# Reading substitutions in a minibinder against a hemerythrin family protein

The target, a hemerythrin family protein from Undibacterium: MDFFQWDDGLSVGNRMIDRDHLELLTLVNELHAASEQGLGDQIIVKTLQTLFAYTQEHFQREELLMEHIHYPELEQHRAQHQKLIAQVVLLQDAMTRGRGEVASSTAELLRYWLIHHIKRTDKKLALAIAAAGLAEL

The starting binder: DIIKEMIKITLKLADKTENEEIAEFIKKKLDKVLEKVENGDDDDEDDAIDELFFLFIIVYEQLN

Modelled complex:
Amino acid sequence: MDFFQWDDGLSVGNRMIDRDHLELLTLVNELHAASEQGLGDQIIVKTLQTLFAYTQEHFQREELLMEHIHYPELEQHRAQHQKLIAQVVLLQDAMTRGRGEVASSTAELLRYWLIHHIKRTDKKLALAIAAAGLAEL
Amino acid sequence: DIIKEMIKITLKLADKTENEEIAEFIKKKLDKVLEKVENGDDDDEDDAIDELFFLFIIVYEQLN
């Protein structure tokens, strides 16, 4: 059974954003599984690198939409993105020097952060996109 | 509660550290984070999440 399963309560009502969130959570599951199954440090580091790259791409897509609709909370939302990116960079650096055994705990922390961000911050963005008449994108 | 789950994760790692002074420091900080969340507003929750990541990284580096 997967560490995390997609729940419709995580949907923000925007197809592009929901697709990105599903992929991010899938990558979190892969990181957790790699750690729990003892697949090795090389696989764990590669999985985290893939997750980080996709996170940056996802944040860029959200920020472009925020700029397009002149989203009033753009700076606050971008600040949350920037903080996570800085923290993940530190985690990647520590994991290349350290131990894959904490990768499971890292995946758990990232999962909870993502769920919190989706339900509070991304939900607000998706509603603003819909109000601007762009929900079908 | 999502923030409480993040606190539990960080506590689990702190219990693995051999440095009791750092472990006690982290646990004391996590208690303050919990108080902030229970008594605060949305801005306090955002600050709490930032502090949780910082404390998690400190514990992670101590284990290495």

The site is a largely helical surface running from target Gln80 to Lys124, with leucines and aromatic rings flanked by charged side chains. The 64-residue binder meets it with its first and third helices. Below, positions up to 64 are the binder's, and those from 80 upward are the target's.

Every structure and binding outcome here is computed, not measured. Each mutant is compared with the parent, the best design so far, which is initially the starting binder.

## Asn19 to Asp

Problem: Binder Asn19 sits in a loop without steady target contact. Does Asp make a difference?

Solution: The substitution is predicted to weaken binding, and the mutant has no reliable pose. Contacts do not explain this, though the new charge might disturb the loop.

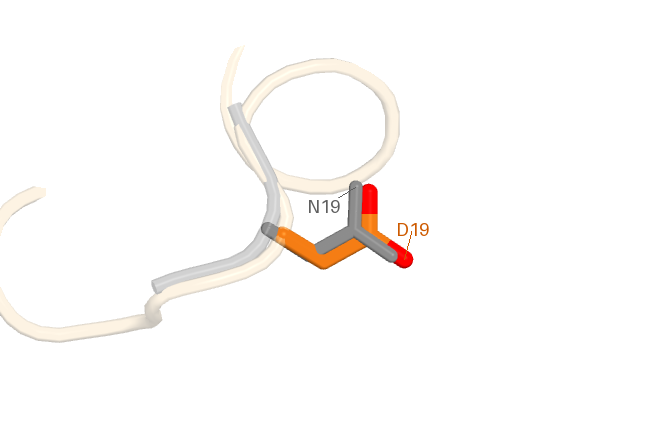
Asn19 to Asp, overlaid on the parent's pose, with the old side chain gray, the new one orange and no target residue (blue in other close-ups) near enough to draw. Only one of the repeated predictions is pictured each time, with dashes for its possible hydrogen bonds; a bond that most other predictions lack is treated as absent in the text.

## Asp42 to Tyr, Asp50 to Asn, Tyr60 to Trp

Problem: On the third helix, Asp42 touches target Arg120, Asp50 forms a salt bridge with Lys83, and Tyr60 rests against Leu91, Ala94, Met95 and Val102. What follows from removing both charges and enlarging the ring?

Solution: Predicted binding weakens, and placement becomes uncertain. Lost charge pairing or crowding by Trp could be responsible.

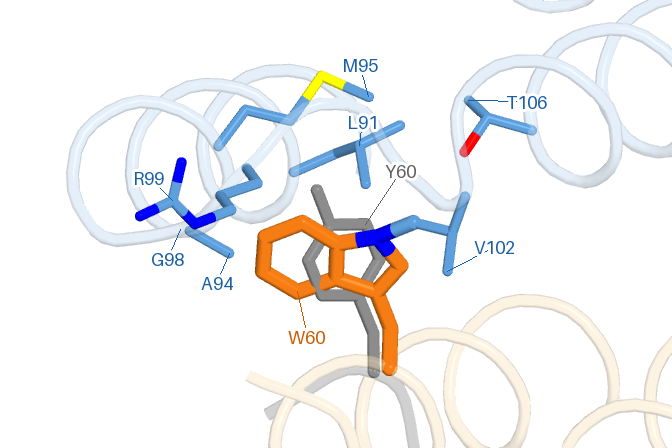
Tyr60 to Trp, with target Leu91, Ala94, Met95 and Val102.

## Glu5 to Thr, Leu13 to Ile, Phe56 to Tyr

Problem: First-helix Glu5 and Leu13 touch target Tyr112 and Ser105, respectively. Third-helix Phe56 lies against Leu91, Ser105, Thr106 and Leu109. How does this trio fare?

Solution: Predicted binding is about the same, so the parent stays. Thr5 and Ile13 keep the old partners. Tyr56 hydrogen-bonds to Thr106 and the Val102 backbone but loses Leu91, perhaps an even trade.

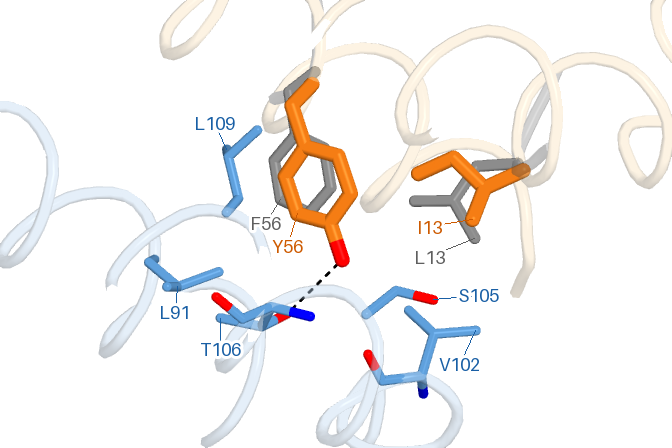
Phe56 to Tyr and Leu13 to Ile, with target Leu91, Val102, Ser105, Thr106 and Leu109.

## Asp42 to Glu, Tyr60 to His, Asn64 to Ile

Problem: Asp42 touches target Arg120, Tyr60 covers the patch around Ala94, and terminal Asn64 grazes Ala94, Gly98 and Arg99. What do these substitutions do?

Solution: They leave predicted binding essentially unchanged, and the parent is kept. Glu42 adds a salt bridge to Lys124 and Ile64 meets Arg97 and Gly98, while His60 retains only Ala94 and Val102. Gains and losses may cancel.

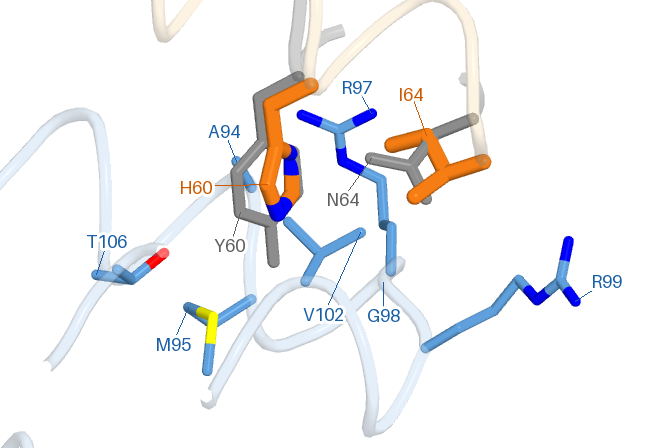
Tyr60 to His and Asn64 to Ile, with target Ala94, Arg97, Gly98 and Val102.

## Asp42 to Glu, Phe56 to Leu, Leu63 to Ile

Problem: Asp42 meets target Arg120, Phe56 sits between Leu91 and Leu109, and Leu63 brushes Arg99 and Val102. What happens when each keeps its charge or hydrophobicity but changes shape?

Solution: The mutant is predicted to bind more weakly and finds no dependable pose. Glu42 is tolerated in the previous mutant, so suspicion falls on the others, particularly the lost ring at 56.

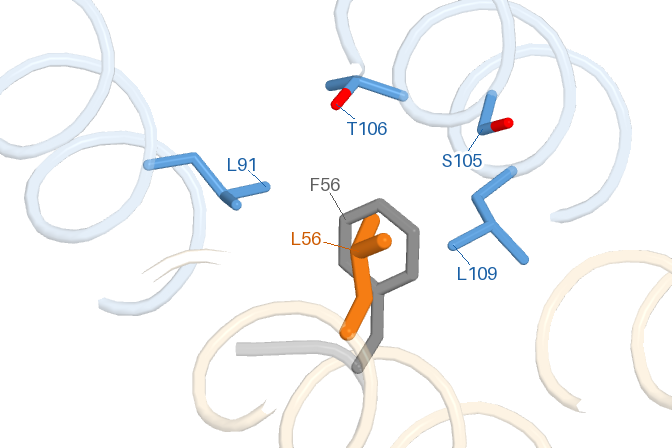
Phe56 to Leu, with target Leu91, Ser105, Thr106 and Leu109.

## Leu13 to Gly, Asp50 to Asn, Phe56 to Gln

Problem: Leu13 and Phe56 both touch target Ser105, and Asp50 pairs with Lys83. What is the effect of this set?

Solution: It is predicted to weaken binding, with no clear docking position. Gly can destabilize a helix, Asn lacks the charge, and Gln puts a polar group beside leucines. Any could contribute.

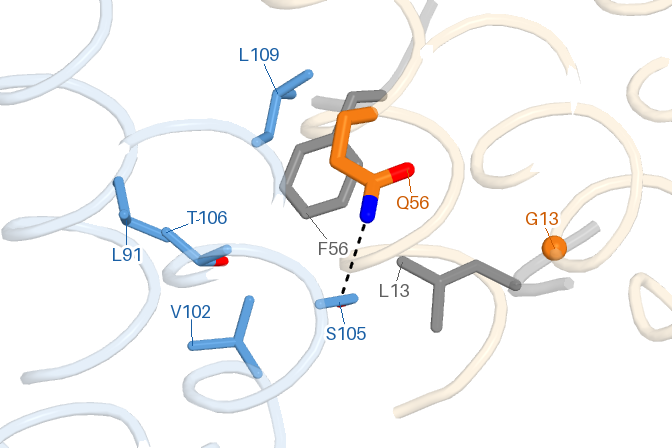
Phe56 to Gln and Leu13 to Gly, with target Leu91, Ser105, Thr106 and Leu109.

## Met6 to Phe, Asp42 to Gln, Asp50 to Ile

Problem: First-helix Met6 lies against target Leu109 and Tyr112, while Asp42 and Asp50 face Arg120 and Lys83. How does a less acidic binder with a ring at 6 do?

Solution: Binding is expected to weaken, and the pose is unresolved. Rigid Phe may fit less well than flexible Met, or the acids may be missed.

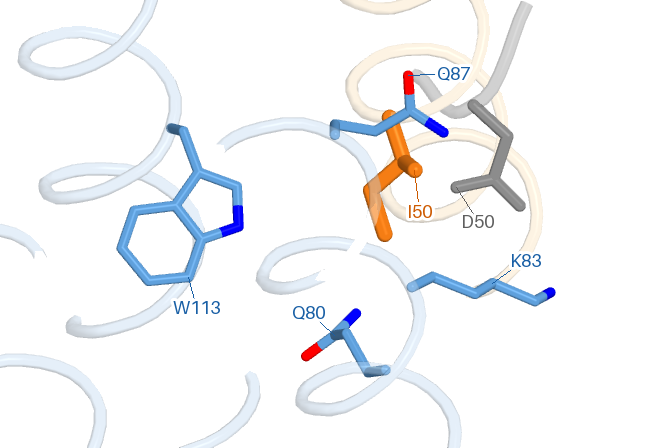
Asp50 to Ile, with target Gln80, Lys83, Gln87 and Trp113.

## Ile2 to Glu

Problem: Near the start of the first helix, Ile2 contacts target Tyr112, Ile115 and His116. Does an acid suit this spot?

Solution: Here it is predicted to weaken binding, leaving no trustworthy pose. This parent may depend on the hydrophobic contact that Ile supplies.

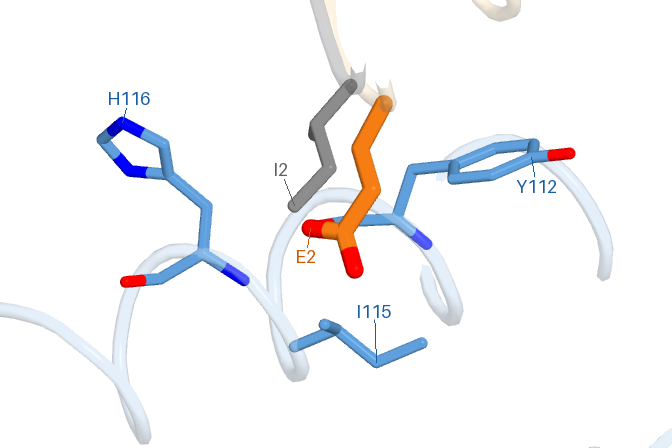
Ile2 to Glu, overlaid on the parent's pose, with target Tyr112, Ile115 and His116.

## Glu45 to Lys, Ile49 to Leu, Leu63 to Arg

Problem: Along the third helix, Glu45 forms a salt bridge with target Arg120, Ile49 touches His116, and Leu63 skims Arg99 and Val102. What comes of adding positive charge and reshaping position 49?

Solution: Weaker binding is predicted, without a settled pose. Both new charges could face target arginines, although Leu49 may also matter.

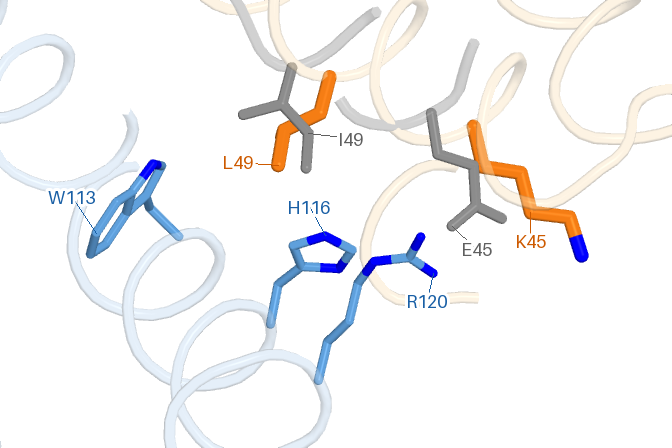
Ile49 to Leu and Glu45 to Lys, with target Trp113, His116 and Arg120.

## Phe53 to Met

Problem: Third-helix Phe53 nestles among target Leu84, Gln87, Leu109, Leu110 and Trp113. How does Met compare?

Solution: Met is predicted to weaken binding, and the binder cannot be placed reliably. A flexible chain probably fills this hydrophobic hollow less well than a broad ring.

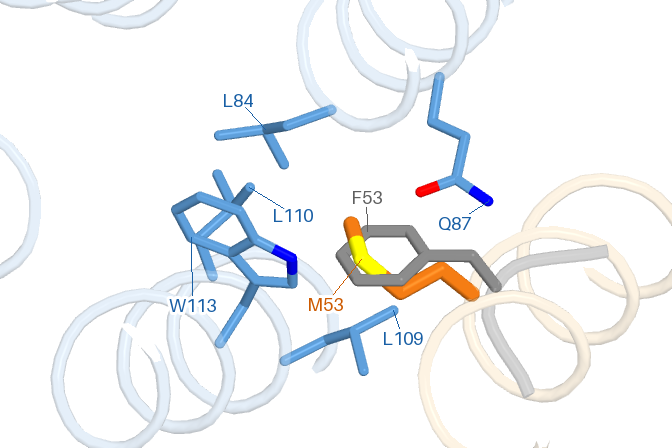
Phe53 to Met, with target Leu84, Gln87, Leu109, Leu110 and Trp113.

## Ile49 to His

Problem: Binder Ile49 leans on target His116. What if it becomes His too?

Solution: Predicted binding falls, with no convincing pose. A polar ring may fit poorly where a compact, branched hydrophobic side chain sat.

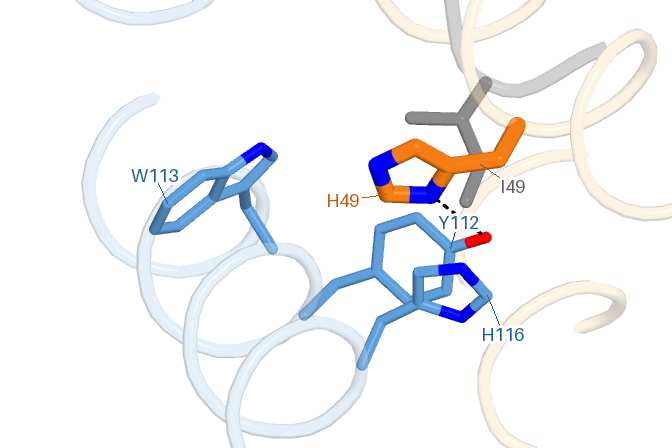
Ile49 to His, with target Tyr112, Trp113 and His116.

## Ile57 to Thr

Problem: Third-helix Ile57 presses against target Gln87, Leu90 and Leu91. What does the smaller, more polar Thr do?

Solution: It is predicted to strengthen binding greatly, and this mutant becomes the parent. Thr57 only grazes Leu90. Elsewhere, Met6 and Ile49 gain Trp113 and Phe56 gains Leu90, while Phe53 loses Leu84, Leu109 and Leu110. Less bulk may let the helices settle differently, but the contacts do not explain the size of the gain.

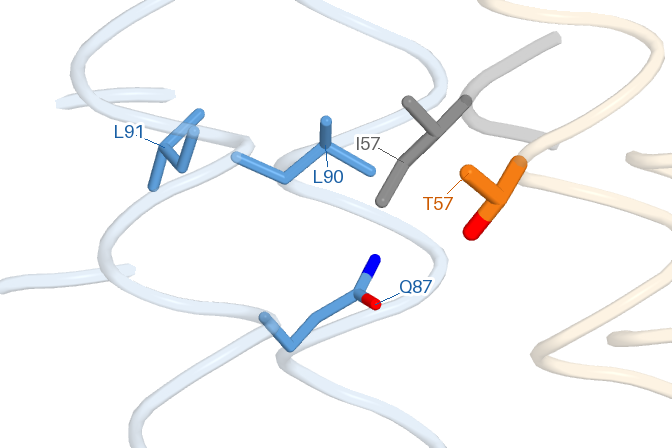
Ile57 to Thr, with target Gln87, Leu90 and Leu91.

## Leu13 to Ala, Glu45 to Lys, Leu63 to Asp

Problem: In the Thr57 parent, Leu13 touches target Glu101 and Ser105, Glu45 pairs with Arg120, and Leu63 rests on Val102. How do these substitutions play out?

Solution: Predicted binding hardly moves, so the parent remains. The pose shifts, Ala13 loses steady contact and Lys45 just brushes His116. New salt bridges, from Asp63 to Arg99 and from Asp43 to Arg120, may compensate.

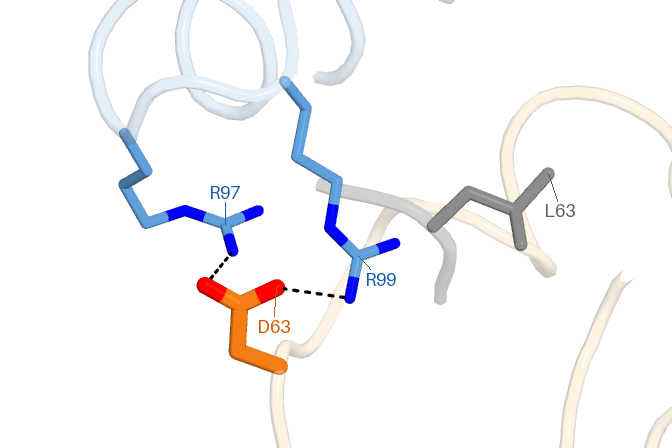
Leu63 to Asp, with the parent overlaid on the new pose, beside target Arg97 and Arg99.

## Lys12 to Leu, Asp46 to Tyr, Asp50 to Ile

Problem: First-helix Lys12 lightly touches target Glu101, while third-helix Asp46 and Asp50 form salt bridges with Arg120 and Lys83. What if all three become uncharged?

Solution: The change is predicted to weaken binding sharply, and no firm pose emerges. Losing the acids opposite the target's basic residues is a plausible cause.

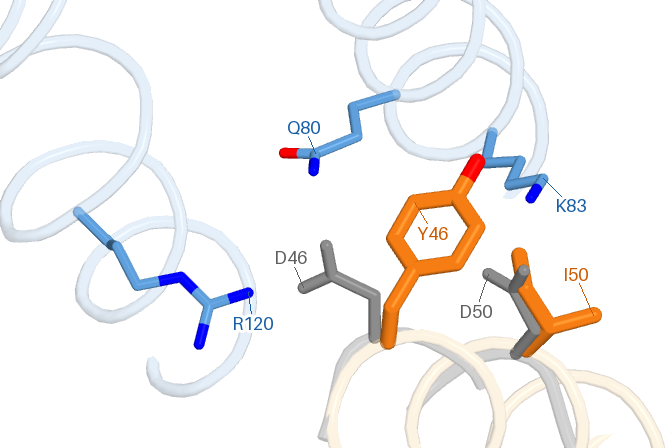
Asp46 to Tyr and Asp50 to Ile, overlaid on the parent's pose, with target Gln80, Lys83 and Arg120.

## Ile2 to Glu, with Thr57 present

Problem: Ile2 still contacts target Tyr112, Ile115 and His116. How does Glu behave in this parent?

Solution: Predicted binding is far weaker, and the pose is unreliable. As before, Glu alone apparently cannot replace the hydrophobic contact.

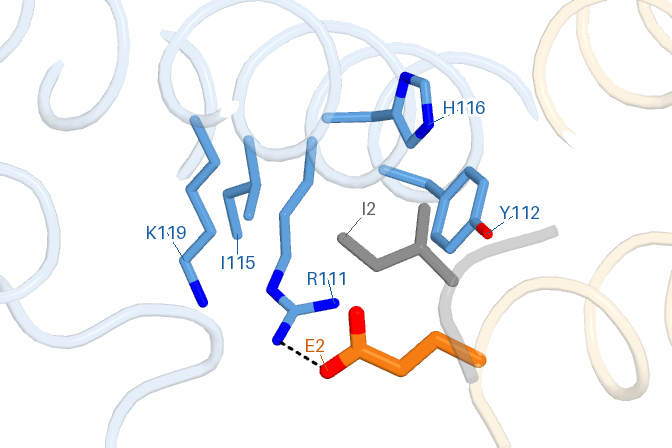
Ile2 to Glu, with target Tyr112, Ile115, His116 and Lys119.

## Lys12 to Glu, Glu45 to Asp, Ile49 to Tyr

Problem: Lys12 lies near target Glu101, Glu45 pairs with Arg120, and Ile49 touches Trp113 and His116. What do a reversed charge, a shorter acid and a ring bring?

Solution: Together they are predicted to weaken binding severely, leaving placement in doubt. Glu12 may repel Glu101, and Tyr49 may crowd the target's rings.

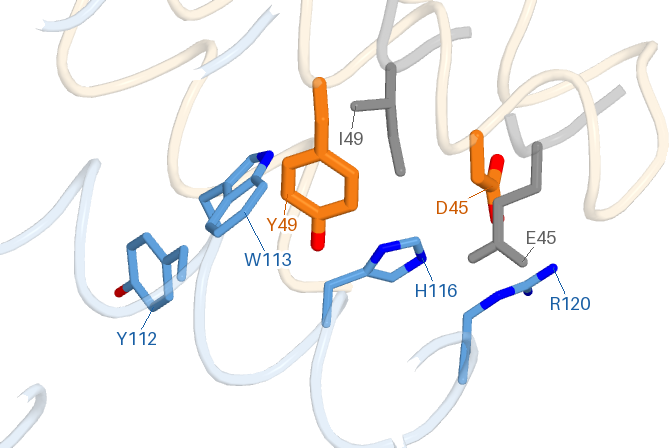
Ile49 to Tyr and Glu45 to Asp, with target Trp113, His116 and Arg120.

## Ile2 to Trp

Problem: Ile2 sits against target Tyr112, Ile115 and His116. How does a large aromatic side chain fare?

Solution: A steep drop in binding is predicted, with no credible pose. Trp may be too bulky, which suggests that hydrophobicity alone is not enough here.

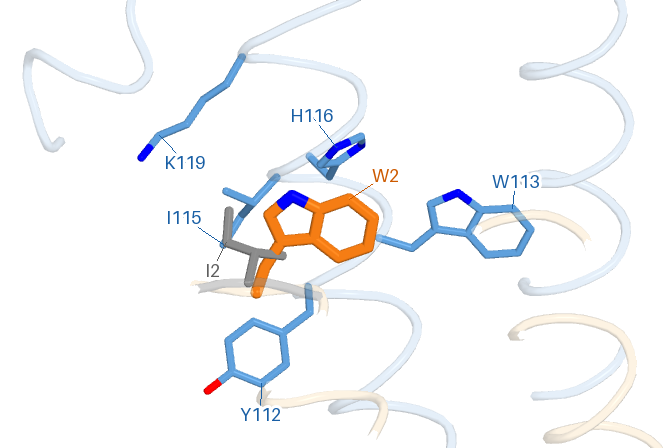
Ile2 to Trp, overlaid on the parent's pose, with target Tyr112, Ile115 and His116.

## Ile2 to Glu, Glu45 to Ser, Tyr60 to Ala

Problem: Ile2 touches target Tyr112, Ile115 and His116, and Glu45 pairs with Arg120. Tyr60 contacts Leu90, Ala94 and Val102, hydrogen-bonding to Asp93 and the Ala94 backbone. What does this combination do?

Solution: It is predicted to strengthen binding greatly and becomes the parent. Glu2 keeps the old partners and adds a salt bridge to Lys119. Ser45 has no steady contact, and Ala60 touches only Val102. Phe53 regains Leu84 and Leu109, and Phe56 trades Leu90 for Leu91, while Ile49 loses Trp113 and Asn64 loses Arg97.

Since Glu2 alone weakens predicted binding in the same parent, the gain must involve at least one companion substitution. Removing the bulk of Tyr60 may let the phenylalanines seat better, but no mutant isolates this.

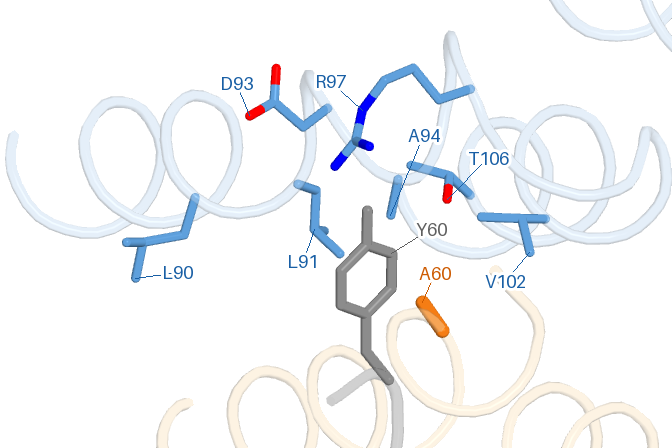
Tyr60 to Ala, with target Leu90, Asp93, Ala94 and Val102.

## Lys16 to Val, Asp42 to Glu, Phe56 to Met

Problem: First-helix Lys16 forms a salt bridge with target Glu101, Asp42 grazes Arg120 and Lys124, and Phe56 contacts Leu91, Ser105, Thr106 and Leu109. How does this mutant compare?

Solution: It is predicted to bind far more weakly and is set aside. Val16 has no steady contact, and Met56 loses Thr106. These losses probably outweigh the new salt bridge between Glu42 and Arg120.

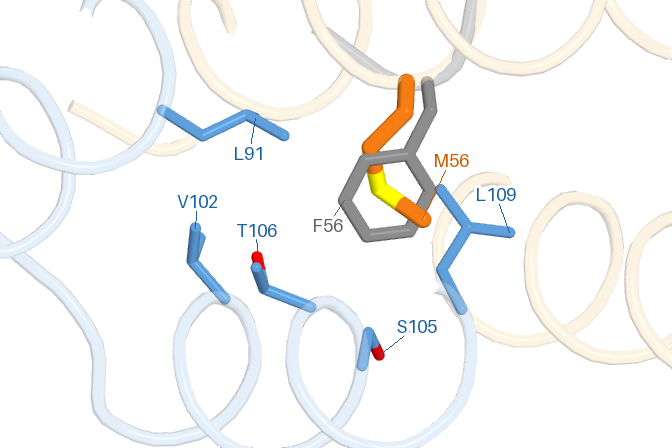
Phe56 to Met, with target Leu91, Ser105, Thr106 and Leu109.

## The resulting design

The best design overall carries Ile2 to Glu, Glu45 to Ser, Ile57 to Thr and Tyr60 to Ala. Its interface is modelled with confidence, and it is predicted to bind far more strongly than the starting binder.

Its sequence: DEIKEMIKITLKLADKTENEEIAEFIKKKLDKVLEKVENGDDDDSDDAIDELFFLFTIVAEQLN

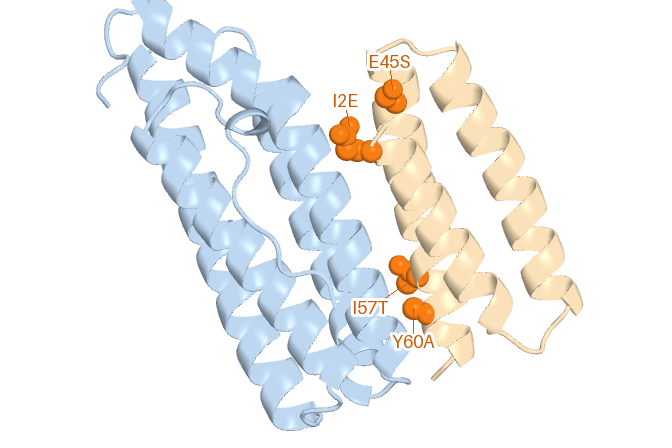
The whole final complex, with the target pale blue, the binder pale orange and the substituted side chains as orange spheres.

## What this target wants

The predictions favor an aromatic center, with binder Phe53 among target Leu84, Leu109, Leu110 and Trp113, and Phe56 between Leu91 and Leu109. Tyr at 56 appears tolerated. Met6 and Ile9 cover target Tyr112, and Ile49 meets His116. Toward that center's far edge, the predictions favor small side chains: Thr at 57 and, on less direct evidence, Ala at 60.

Around the rim they favor complementary charges, with binder Asp50 opposite target Lys83 and Lys16 opposite Glu101, although neither is tested alone. Glu2 opposite Lys119 is favored only in the company of Ser45 and Ala60, and the salt bridge from position 45 appears dispensable.

They disfavor Met at 53, His at 49, Trp or an unaccompanied Glu at 2, and Asp at 19. Every mutant that removes the ring at 56, the acid at 50 or Ile49 also has weaker predicted binding, mostly alongside other substitutions. Overall, the predictions seem to reward a well-seated hydrophobic center more than extra contacts at its edges.